# Exploring a nanobody's interface with sunflower AP10

The target is non-specific lipid-transfer protein AP10 from Helianthus annuus.

Target sequence: ITCNDVTGNLTPCLPYLRSGGKPTPACCAGAKKLLGATRTQADRRTACKCAKTAAPQLKVRPDMASSLPGKCGISTSIPINPNVNCNTIP

Starting nanobody, numbered sequentially rather than by an antibody scheme: QLQLQESGPGLVKPSETLSLTCTVSGGSDFFVNSWLGWIRQPPGKGLEWIGHIFYGEYPDYNPSLENRVTISVDTSKNQFSLKLSSVTAADTAVYYCARRRFSDGTGGLEIVRGQGTLVTVSS

Computed backbone of the complex, before any changes:
């Protein structure tokens, strides 16, 4: 997995992530596709690092990011916050 | 080998709009997963970020300039542009276009920048 894969799958979420509201079906589909594409610990850690780099560059709101899995019906144990240490993700 | 080239007038009168175009060659889908932006360097001073547009749709601008700046993308011409309105002598600078995106991997960003073009604001 690459950072371009991460940003590419989550780009439909940017209106939600930047401004709030509800994620679109395209956003949730991208989030689910990314989850399915991060099958190994290395993939999940890489995706974490990519997201941490991209989020401030795209002015993503941290509260919207943390709410996204729940609003899309996605179950994950991975913490979504700006302070996560990506090297601790299982 | 992606290449960026600035074009536009080198002299602009005060109160008018500075308009520059950046032409992108050597790649397809130049706007995909990319921050397309502009920076400038006034004479004898450091670089100043003007703004960028991500994926051709999500602009962010330097707050000190945001009331005067527009960045847009023309995907059919492989171009993106800068318009800076109501210019003064303080806007005299070398202007650079740039494209930033991930270098693929653990979050590194790669940047390609044009050679720069001098724009002088003078009556």
């Amino acid at each position: 997995i690459t950072c371009n894969d991460v940003t590419g799958n989550l780009t439909p979420c940017l209106p939600y992530l930047r401004s709030g509201g509800k994620p679109t079906p395209a956003c949730c589909a991208g989030a689910k596709k990314l989850l399915g594409a991060t099958r190994t610990q290395a993939d999940r850690r890489t995706a974490c690092k990519c997201a941490k780099t991209a989020a401030p560059q795209l002015k993503v709101r941290p509260d919207m990011a943390s709410s996204l899995p729940g609003k899309c019906g996605i179950s994950t144990s991975i913490p979504i916050n700006p302070n996560v240490n990506c090297n601790t993700i299982p | 080998q992606l290449q960026l080239q600035e074009s536009g007038p080198g002299l602009v009168k005060p109160s008018e709009t500075l308009s520059l175009t950046c032409t992108v060659s050597g790649g397809s889908d130049f706007f995909v997963n990319s921050w397309l932006g502009w920076i400038r360097q006034p004479p004898g001073k450091g670089l100043e970020w003007i703004g960028h547009i991500f994926y051709g749709e999500y602009p962010d601008y330097n707050p000190s300039l945001e009331n005067r700046v527009t960045i847009s993308v023309d995907t059919s011409k492989n171009q993106f542009s800068l318009k800076l309105s109501s210019v003064t002598a303080a806007d005299t600078a070398v202007y650079y276009c740039a494209r930033r995106r991930f270098s693929d991997g653990t979050g590194g960003l790669e940047i390609v920048r044009g050679q720069g073009t001098l724009v002088t604001v003078s009556s």

Every structure and binding outcome here comes from computation, not from experiment.

## Serine in place of Phe102, asparagine in place of Asp104

Do these two CDR3 replacements make the binder stickier to the target?

Prediction: No, less sticky than the starting design.

The binder's Phe102 rests against target Cys3, Thr7, Thr53 and Ala54, while its Asp104 only grazes target Thr2 and Asn4. The mutant cannot be placed reliably on the target. Serine is probably too small to cover the ring's patch, though either replacement could contribute. Both are dropped.

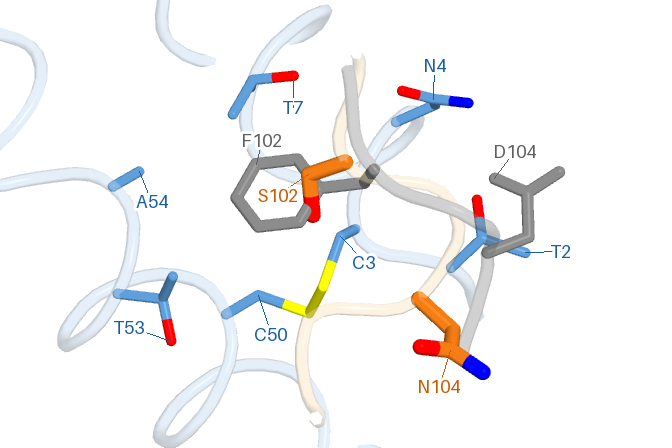
Serine in place of Phe102 and asparagine in place of Asp104 are overlaid on the earlier pose, with old side chains gray, new ones orange and target residues, including Cys3, Asn4, Thr7 and Thr53, blue. Only one of the repeated predictions is pictured each time, with dashes for its possible hydrogen bonds; some don't hold up in repeat predictions, and the text doesn't count them.

## Glycine in place of Pro59, lysine in place of Gly107

Does this pair hurt binding?

Prediction: Yes, it hurts binding, so the starting design remains the running best.

In CDR2, the backbone of Pro59 hydrogen-bonds to target Arg18; in CDR3, Gly107 brushes target Cys3 and Thr53. The mutant's contacts are uncertain. Glycine may loosen a backbone that proline holds steady, or lysine may crowd the interface.

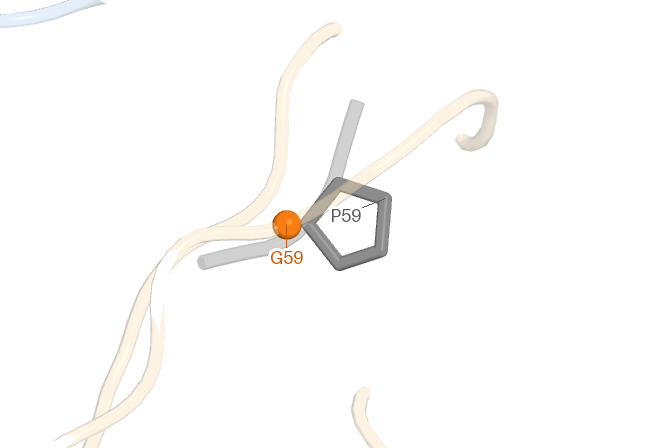
Glycine in place of Pro59 is overlaid on the earlier pose, with no target residue close enough to draw.

## Leucine in place of Phe54

Should leucine at this CDR2 position be avoided?

Prediction: Yes, binding drops.

The binder's Phe54 lies against target Leu14 and Leu58, and no dependable pose emerges with leucine. Since both side chains are hydrophobic, the loss suggests that this patch needs the ring's reach or flat shape as well. Phenylalanine stays.

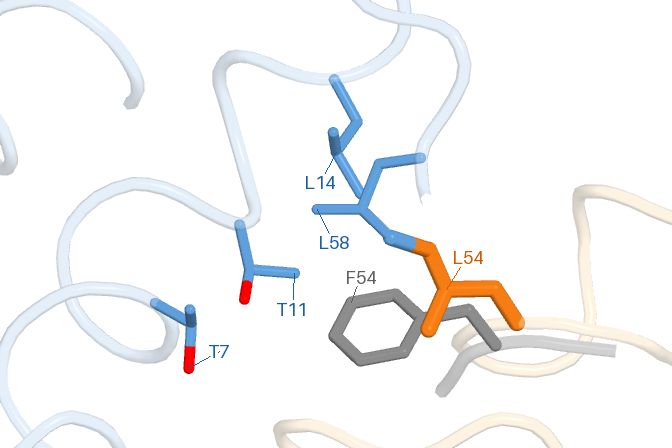
Leucine in place of Phe54 is shown with target Thr7, Thr11, Leu14 and Leu58.

## Aspartate in place of Tyr55

Aspartate at this CDR2 position: keep or toss, binding-wise?

Prediction: Keep; binding improves.

Tyrosine leans on target Thr11, which the shorter aspartate hardly reaches. Elsewhere, the binder's Leu109 gains contact with target Gln57. Removing a bulky ring may let the binder settle differently, so an existing contact is not always worth preserving. This mutant becomes the running best.

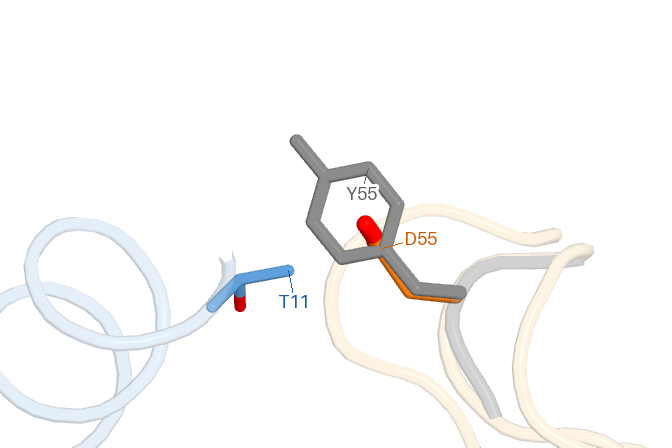
Aspartate in place of Tyr55 is shown with target Thr11.

## Isoleucine in place of Tyr58, leucine in place of Arg101

Do these replacements render the binder less effective at binding the target?

Prediction: Yes, far less effective.

In the running best, Tyr58 of CDR2 covers target Thr11, Leu14 and Pro15, whereas Arg101 of CDR3 just skims target Asn4. The mutant has no trustworthy placement. Branched isoleucine may fit the helix less well than a flat ring, but losing arginine's charge could also matter. Neither is kept.

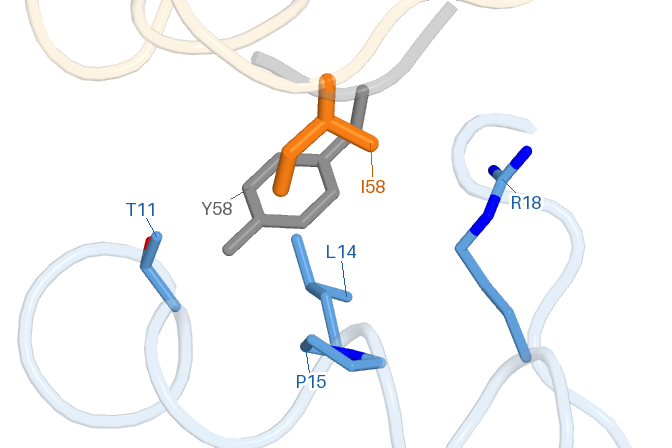
Isoleucine in place of Tyr58 is shown with target Thr11, Leu14, Pro15 and Arg18.

## Alanine in place of Asn33

Does alanine at this CDR1 position make the binder stickier?

Prediction: No, less sticky.

The binder's Asn33 sits against target Asn4 and hydrogen-bonds to target Thr7. The new contacts are unresolved, but alanine's methyl group cannot form a hydrogen bond, which plausibly explains the loss. Asparagine stays.

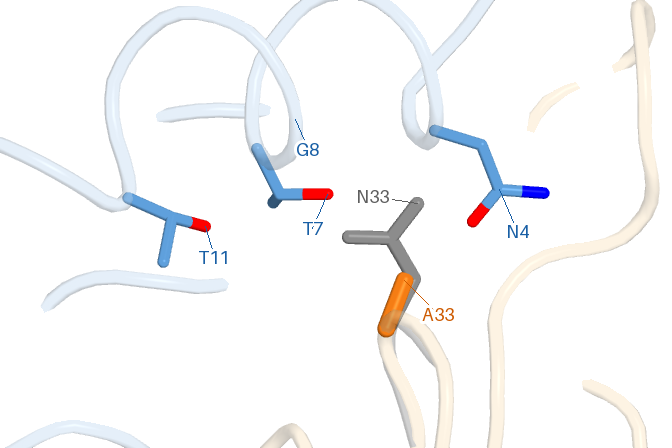
Alanine in place of Asn33 is overlaid on the earlier pose beside target Asn4, Thr7, Gly8 and Thr11.

## Leucine in place of both Phe54 and Arg101

Do these two leucines hurt binding?

Prediction: Yes, they hurt it badly.

The binder gives up the ring that meets target Leu14 and Leu58, along with an arginine at the edge of target Asn4, and finds no convincing pose. Leucine at position 54 is already unfavorable alone. The steeper fall could reflect losing Arg101 or the Asp55 now next door. Both leucines are discarded.

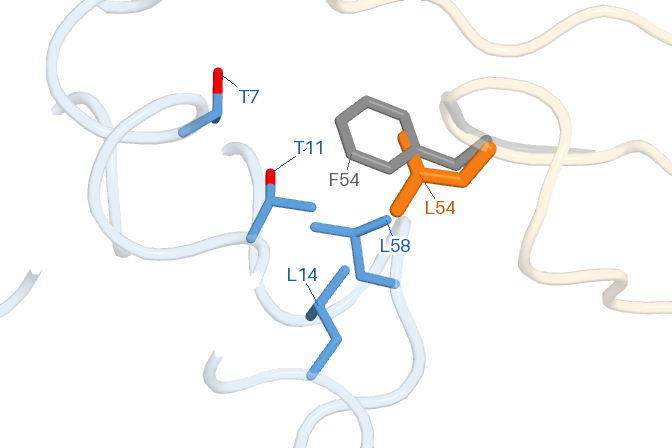
Leucine in place of Phe54 is overlaid on the earlier pose beside target Thr7, Thr11, Leu14 and Leu58.

## Glutamine in place of Leu109

Should glutamine at this CDR3 position be avoided?

Prediction: Yes, binding drops sharply.

The binder's Leu109 presses against target Gln57; where glutamine would sit is unclear. Even a polar target residue offers carbon atoms to pack against, and leucine probably suits that surface better than an amide needing hydrogen-bond partners. Leucine stays.

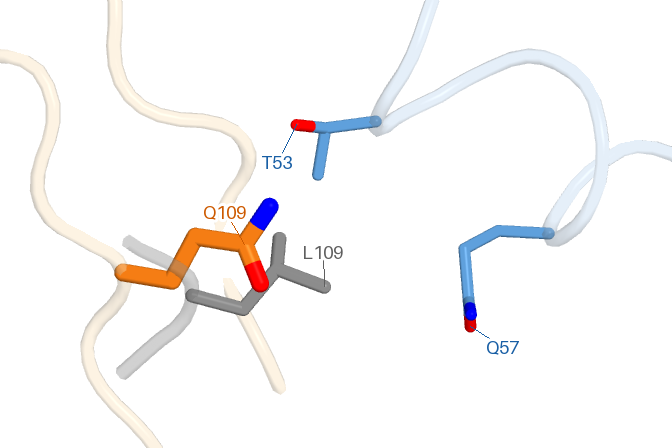
Glutamine in place of Leu109 is overlaid on the earlier pose beside target Thr53 and Gln57.

## Aspartate in place of Gly105

Aspartate at this CDR3 position: keep or toss?

Prediction: Keep; binding improves.

The binder's Gly105 forms a backbone-to-backbone hydrogen bond with target Cys3, while aspartate makes no lasting target contact. The binder's Tyr58 also loses touch with target Thr11.

In exchange, the binder's Arg101 settles against target Asn4, its Phe102 backbone hydrogen-bonds to that same residue, and its Asp104 meets target Thr2. Replacing flexible glycine may favor a loop shape that presents these neighbors better. Asp105 joins Asp55 in the running best.

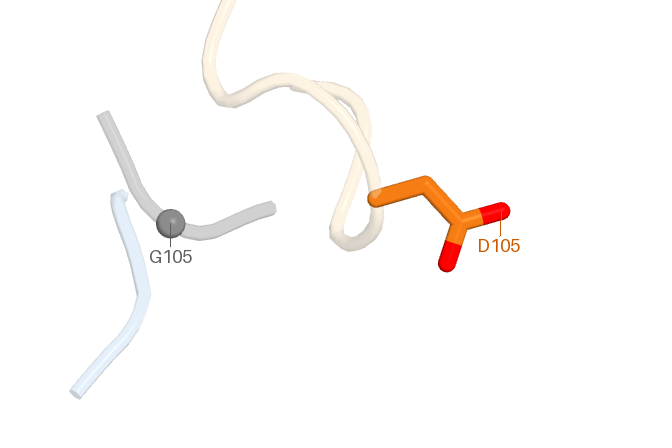
Aspartate in place of Gly105 is shown with the old binder overlaid on the new pose and no target residue close enough to draw.

## Proline in place of Leu109

Does proline here render the binder less effective at binding?

Prediction: Yes, much less effective.

The binder's Leu109 now rests on target Thr53, and the proline mutant cannot be positioned with confidence. Proline is nonpolar, but it is shorter and restricts the backbone. Together with the glutamine result, this suggests that both leucine's shape and its hydrophobicity count. Proline is dropped.

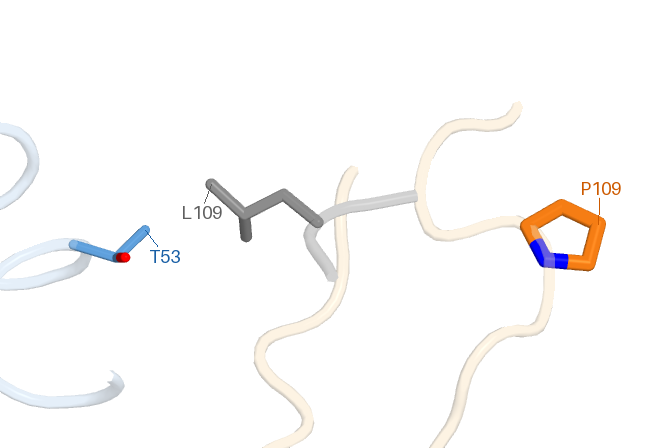
Proline in place of Leu109 is overlaid on the earlier pose beside target Thr53.

## Leucine in place of Trp35

Does leucine at this CDR1 position make the binder stickier?

Prediction: No, less sticky.

The binder's Trp35 covers target Gln57 and Leu58 and hydrogen-bonds to the backbone of that glutamine. Leucine lacks the ring's hydrogen-bond donor and scarcely reaches either residue.

Other contacts shift too. The binder's Tyr58 trades target Arg18 for Thr11, its Phe102 reaches target Gln57, and its Gly107 backbone bonds to target Thr53. Target Asn4 loses its packing with binder Arg101 and its bond to binder Phe102. The gains apparently cannot offset the losses, and tryptophan stays.

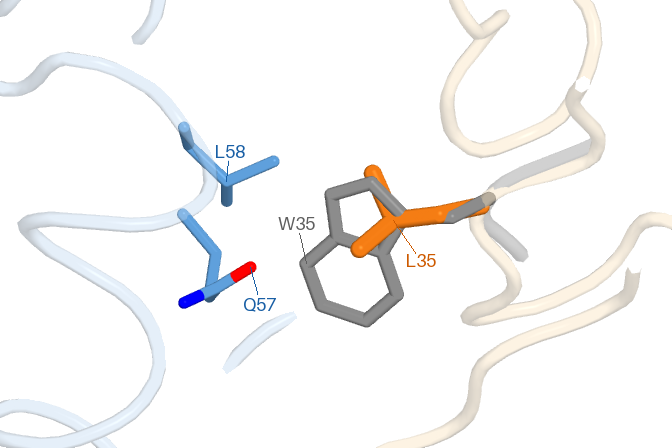
Leucine in place of Trp35 is shown with target Gln57 and Leu58.

## Phenylalanine in place of Tyr58, proline in place of Leu109

Does this combination hurt binding?

Prediction: Yes, severely.

In the running best, Tyr58 lies along target Leu14, Pro15 and Arg18, and Leu109 meets target Thr53. The mutant yields no reliable contacts. Proline alone causes a large predicted loss, so this result says little about phenylalanine. The pair is set aside.

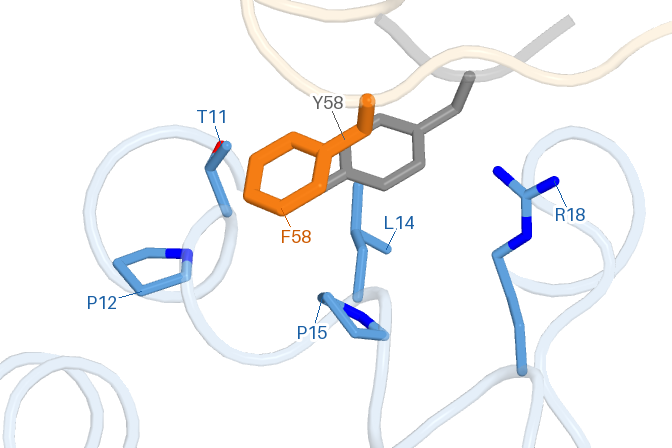
Phenylalanine in place of Tyr58 is shown with target Thr11, Pro12, Leu14, Pro15 and Arg18.

## Tyrosine in place of Leu36, phenylalanine in place of Tyr58

Should this pairing be avoided?

Prediction: Yes, binding falls steeply.

Unlike the binder's Tyr58, its Leu36 in CDR1 has no steady contact with the target. The mutant's pose is uncertain, so contacts do not explain the result. A larger residue at position 36 might disturb the nanobody's own packing beside Trp35, but that effect is not isolated. The running best is unchanged.

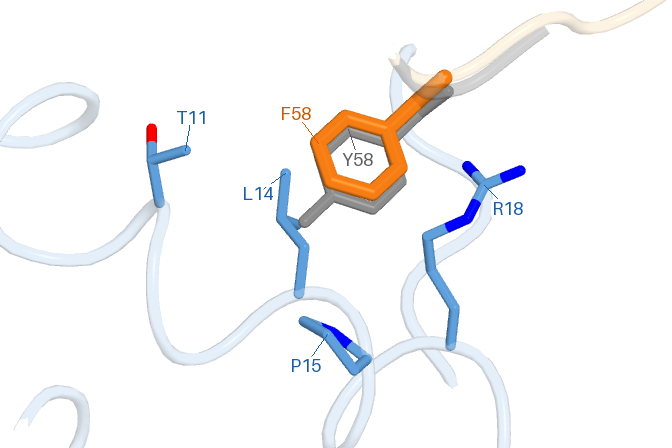
Phenylalanine in place of Tyr58 is overlaid on the earlier pose beside target Thr11, Leu14, Pro15 and Arg18.

## Alanine in place of Asn33, with Asp105 present

Alanine in this updated binder: keep or toss?

Prediction: Toss; binding worsens greatly.

The binder's Asn33 now hydrogen-bonds to both target Thr7 and the backbone of target Asn4. Alanine again leaves the pose unresolved. The predicted penalty is larger than before, perhaps because two hydrogen-bond partners are now at stake.

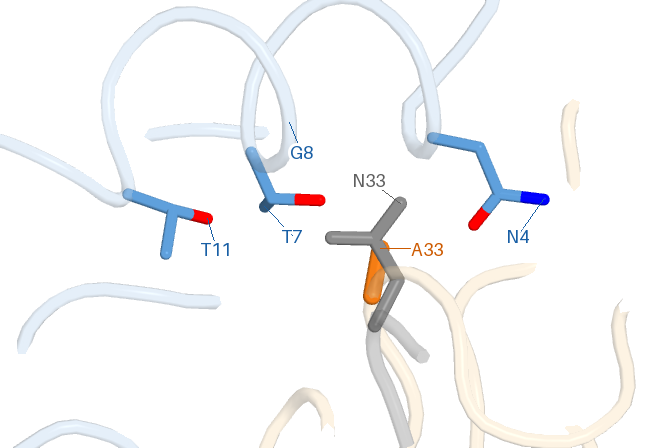
Alanine in place of Asn33 is shown with target Asn4, Thr7, Gly8 and Thr11.

## Valine in place of Glu57, phenylalanine in place of Tyr58

Do these CDR2 replacements render the binder less effective at binding?

Prediction: No, more effective.

Phenylalanine keeps tyrosine's contacts with target Leu14, Pro15 and Arg18, so the hydroxyl appears dispensable here. Neither glutamate nor valine at binder position 57 steadily touches the target. Farther away, the binder's Asp104 gains a hydrogen bond to target Thr2.

The local contacts do not explain the gain, and neither replacement can take sole credit. The result does suggest that phenylalanine's earlier partners drive those predicted losses. Both replacements enter the running best.

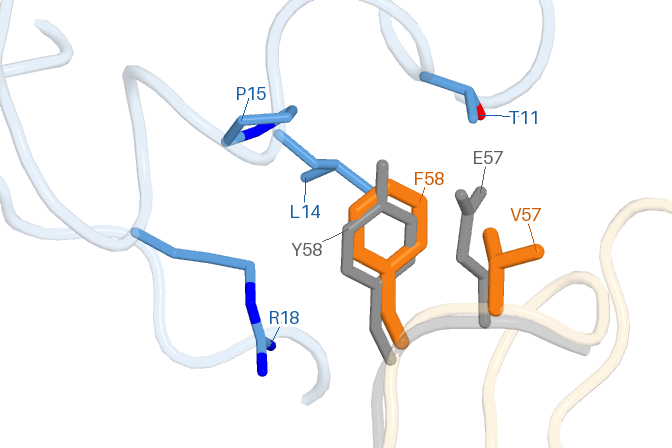
Valine in place of Glu57 and phenylalanine in place of Tyr58 are shown with target Thr11, Leu14, Pro15 and Arg18.

## Valine in place of Asn33, tyrosine in place of Asp60

Do these replacements make the binder stickier?

Prediction: No, far less sticky.

Valine's side chain cannot reproduce the bonds from binder Asn33 to target Asn4 and Thr7. In CDR2, Asp60 forms a salt bridge with target Arg18 and lies against target Lys59; tyrosine lacks the complementary charge. Either loss could explain why no credible pose emerges. Neither replacement is kept.

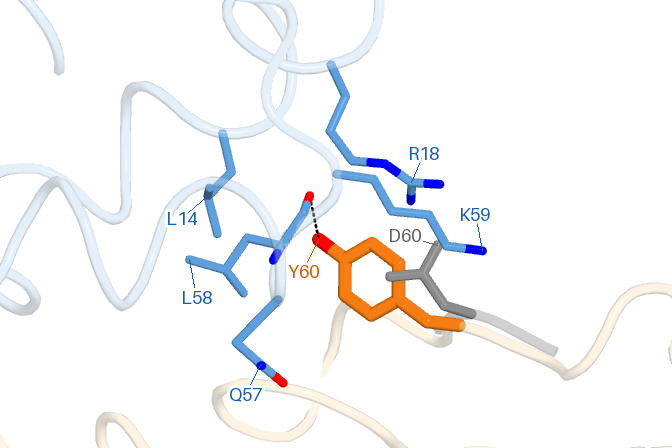
Tyrosine in place of Asp60 is shown with target Leu14, Arg18, Gln57, Leu58 and Lys59.

## Tryptophan in place of Asp60

Does tryptophan here hurt binding?

Prediction: Yes, it hurts binding greatly.

A bulky neutral ring replaces the small acid beside target Arg18 and Lys59. The new contacts cannot be assigned, but a lost salt bridge, crowding or both are likely causes, which also fits the tyrosine result. Aspartate stays.

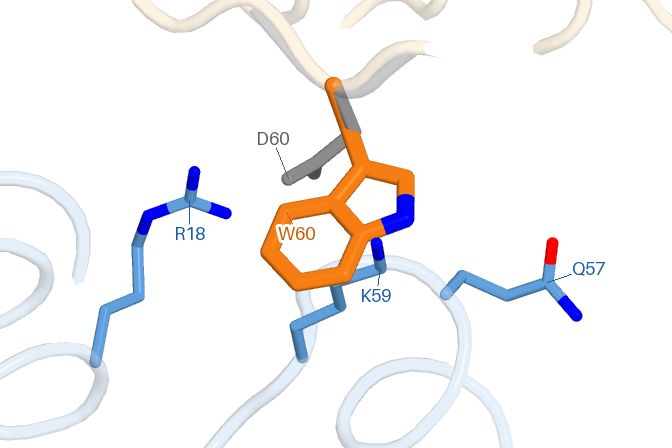
Tryptophan in place of Asp60 is overlaid on the earlier pose beside target Arg18, Gln57 and Lys59.

## What this target wants from a binder

The overall best design carries aspartate in place of both Tyr55 and Gly105, valine in place of Glu57 and phenylalanine in place of Tyr58. It is predicted to bind far better than the start, with a confidently modelled interface.

Final sequence: QLQLQESGPGLVKPSETLSLTCTVSGGSDFFVNSWLGWIRQPPGKGLEWIGHIFDGVFPDYNPSLENRVTISVDTSKNQFSLKLSSVTAADTAVYYCARRRFSDDTGGLEIVRGQGTLVTVSS

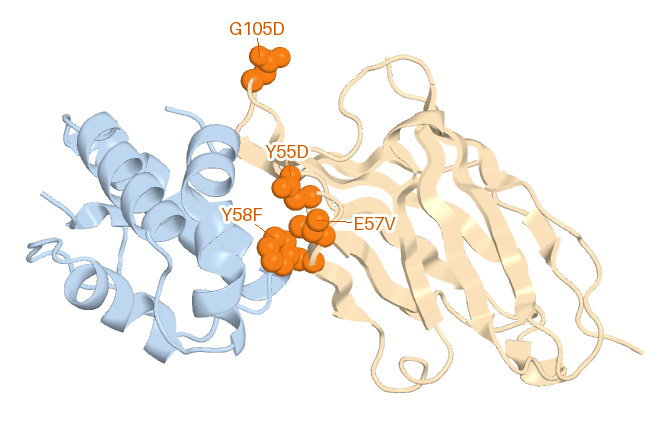
The final complex shows the target in pale blue and the binder in pale orange, with side chains that differ from the start as orange spheres.

The predictions favor aromatic rings against the target's helices. On the binder, Phe54 meets target Leu14 and Leu58; Phe58 covers target Leu14, Pro15 and Arg18; Trp35 engages target Gln57 and Leu58; and Phe102 spans target Cys3, Thr7, Thr53 and Ala54. The binder's Leu109 adds nonpolar packing against target Thr53 and Gln57. Single replacements support binder positions 35, 54 and 109, while the evidence for 58 and 102 comes from pairs.

They also favor compact polar partners: binder Asn33 for target Asn4 and Thr7, and negatively charged binder Asp60 for target Arg18. The binder's Pro59 backbone, Arg100 and Asp104 add modelled hydrogen bonds, though none is tested alone. Aspartate is favored at binder positions 55 and 105 despite little direct contact, possibly because it helps other residues settle.

The predictions argue against shrinking the rings at binder positions 35 and 54, removing the amide at 33, swapping the acid at 60 for a bulky ring, or putting glutamine or proline at 109.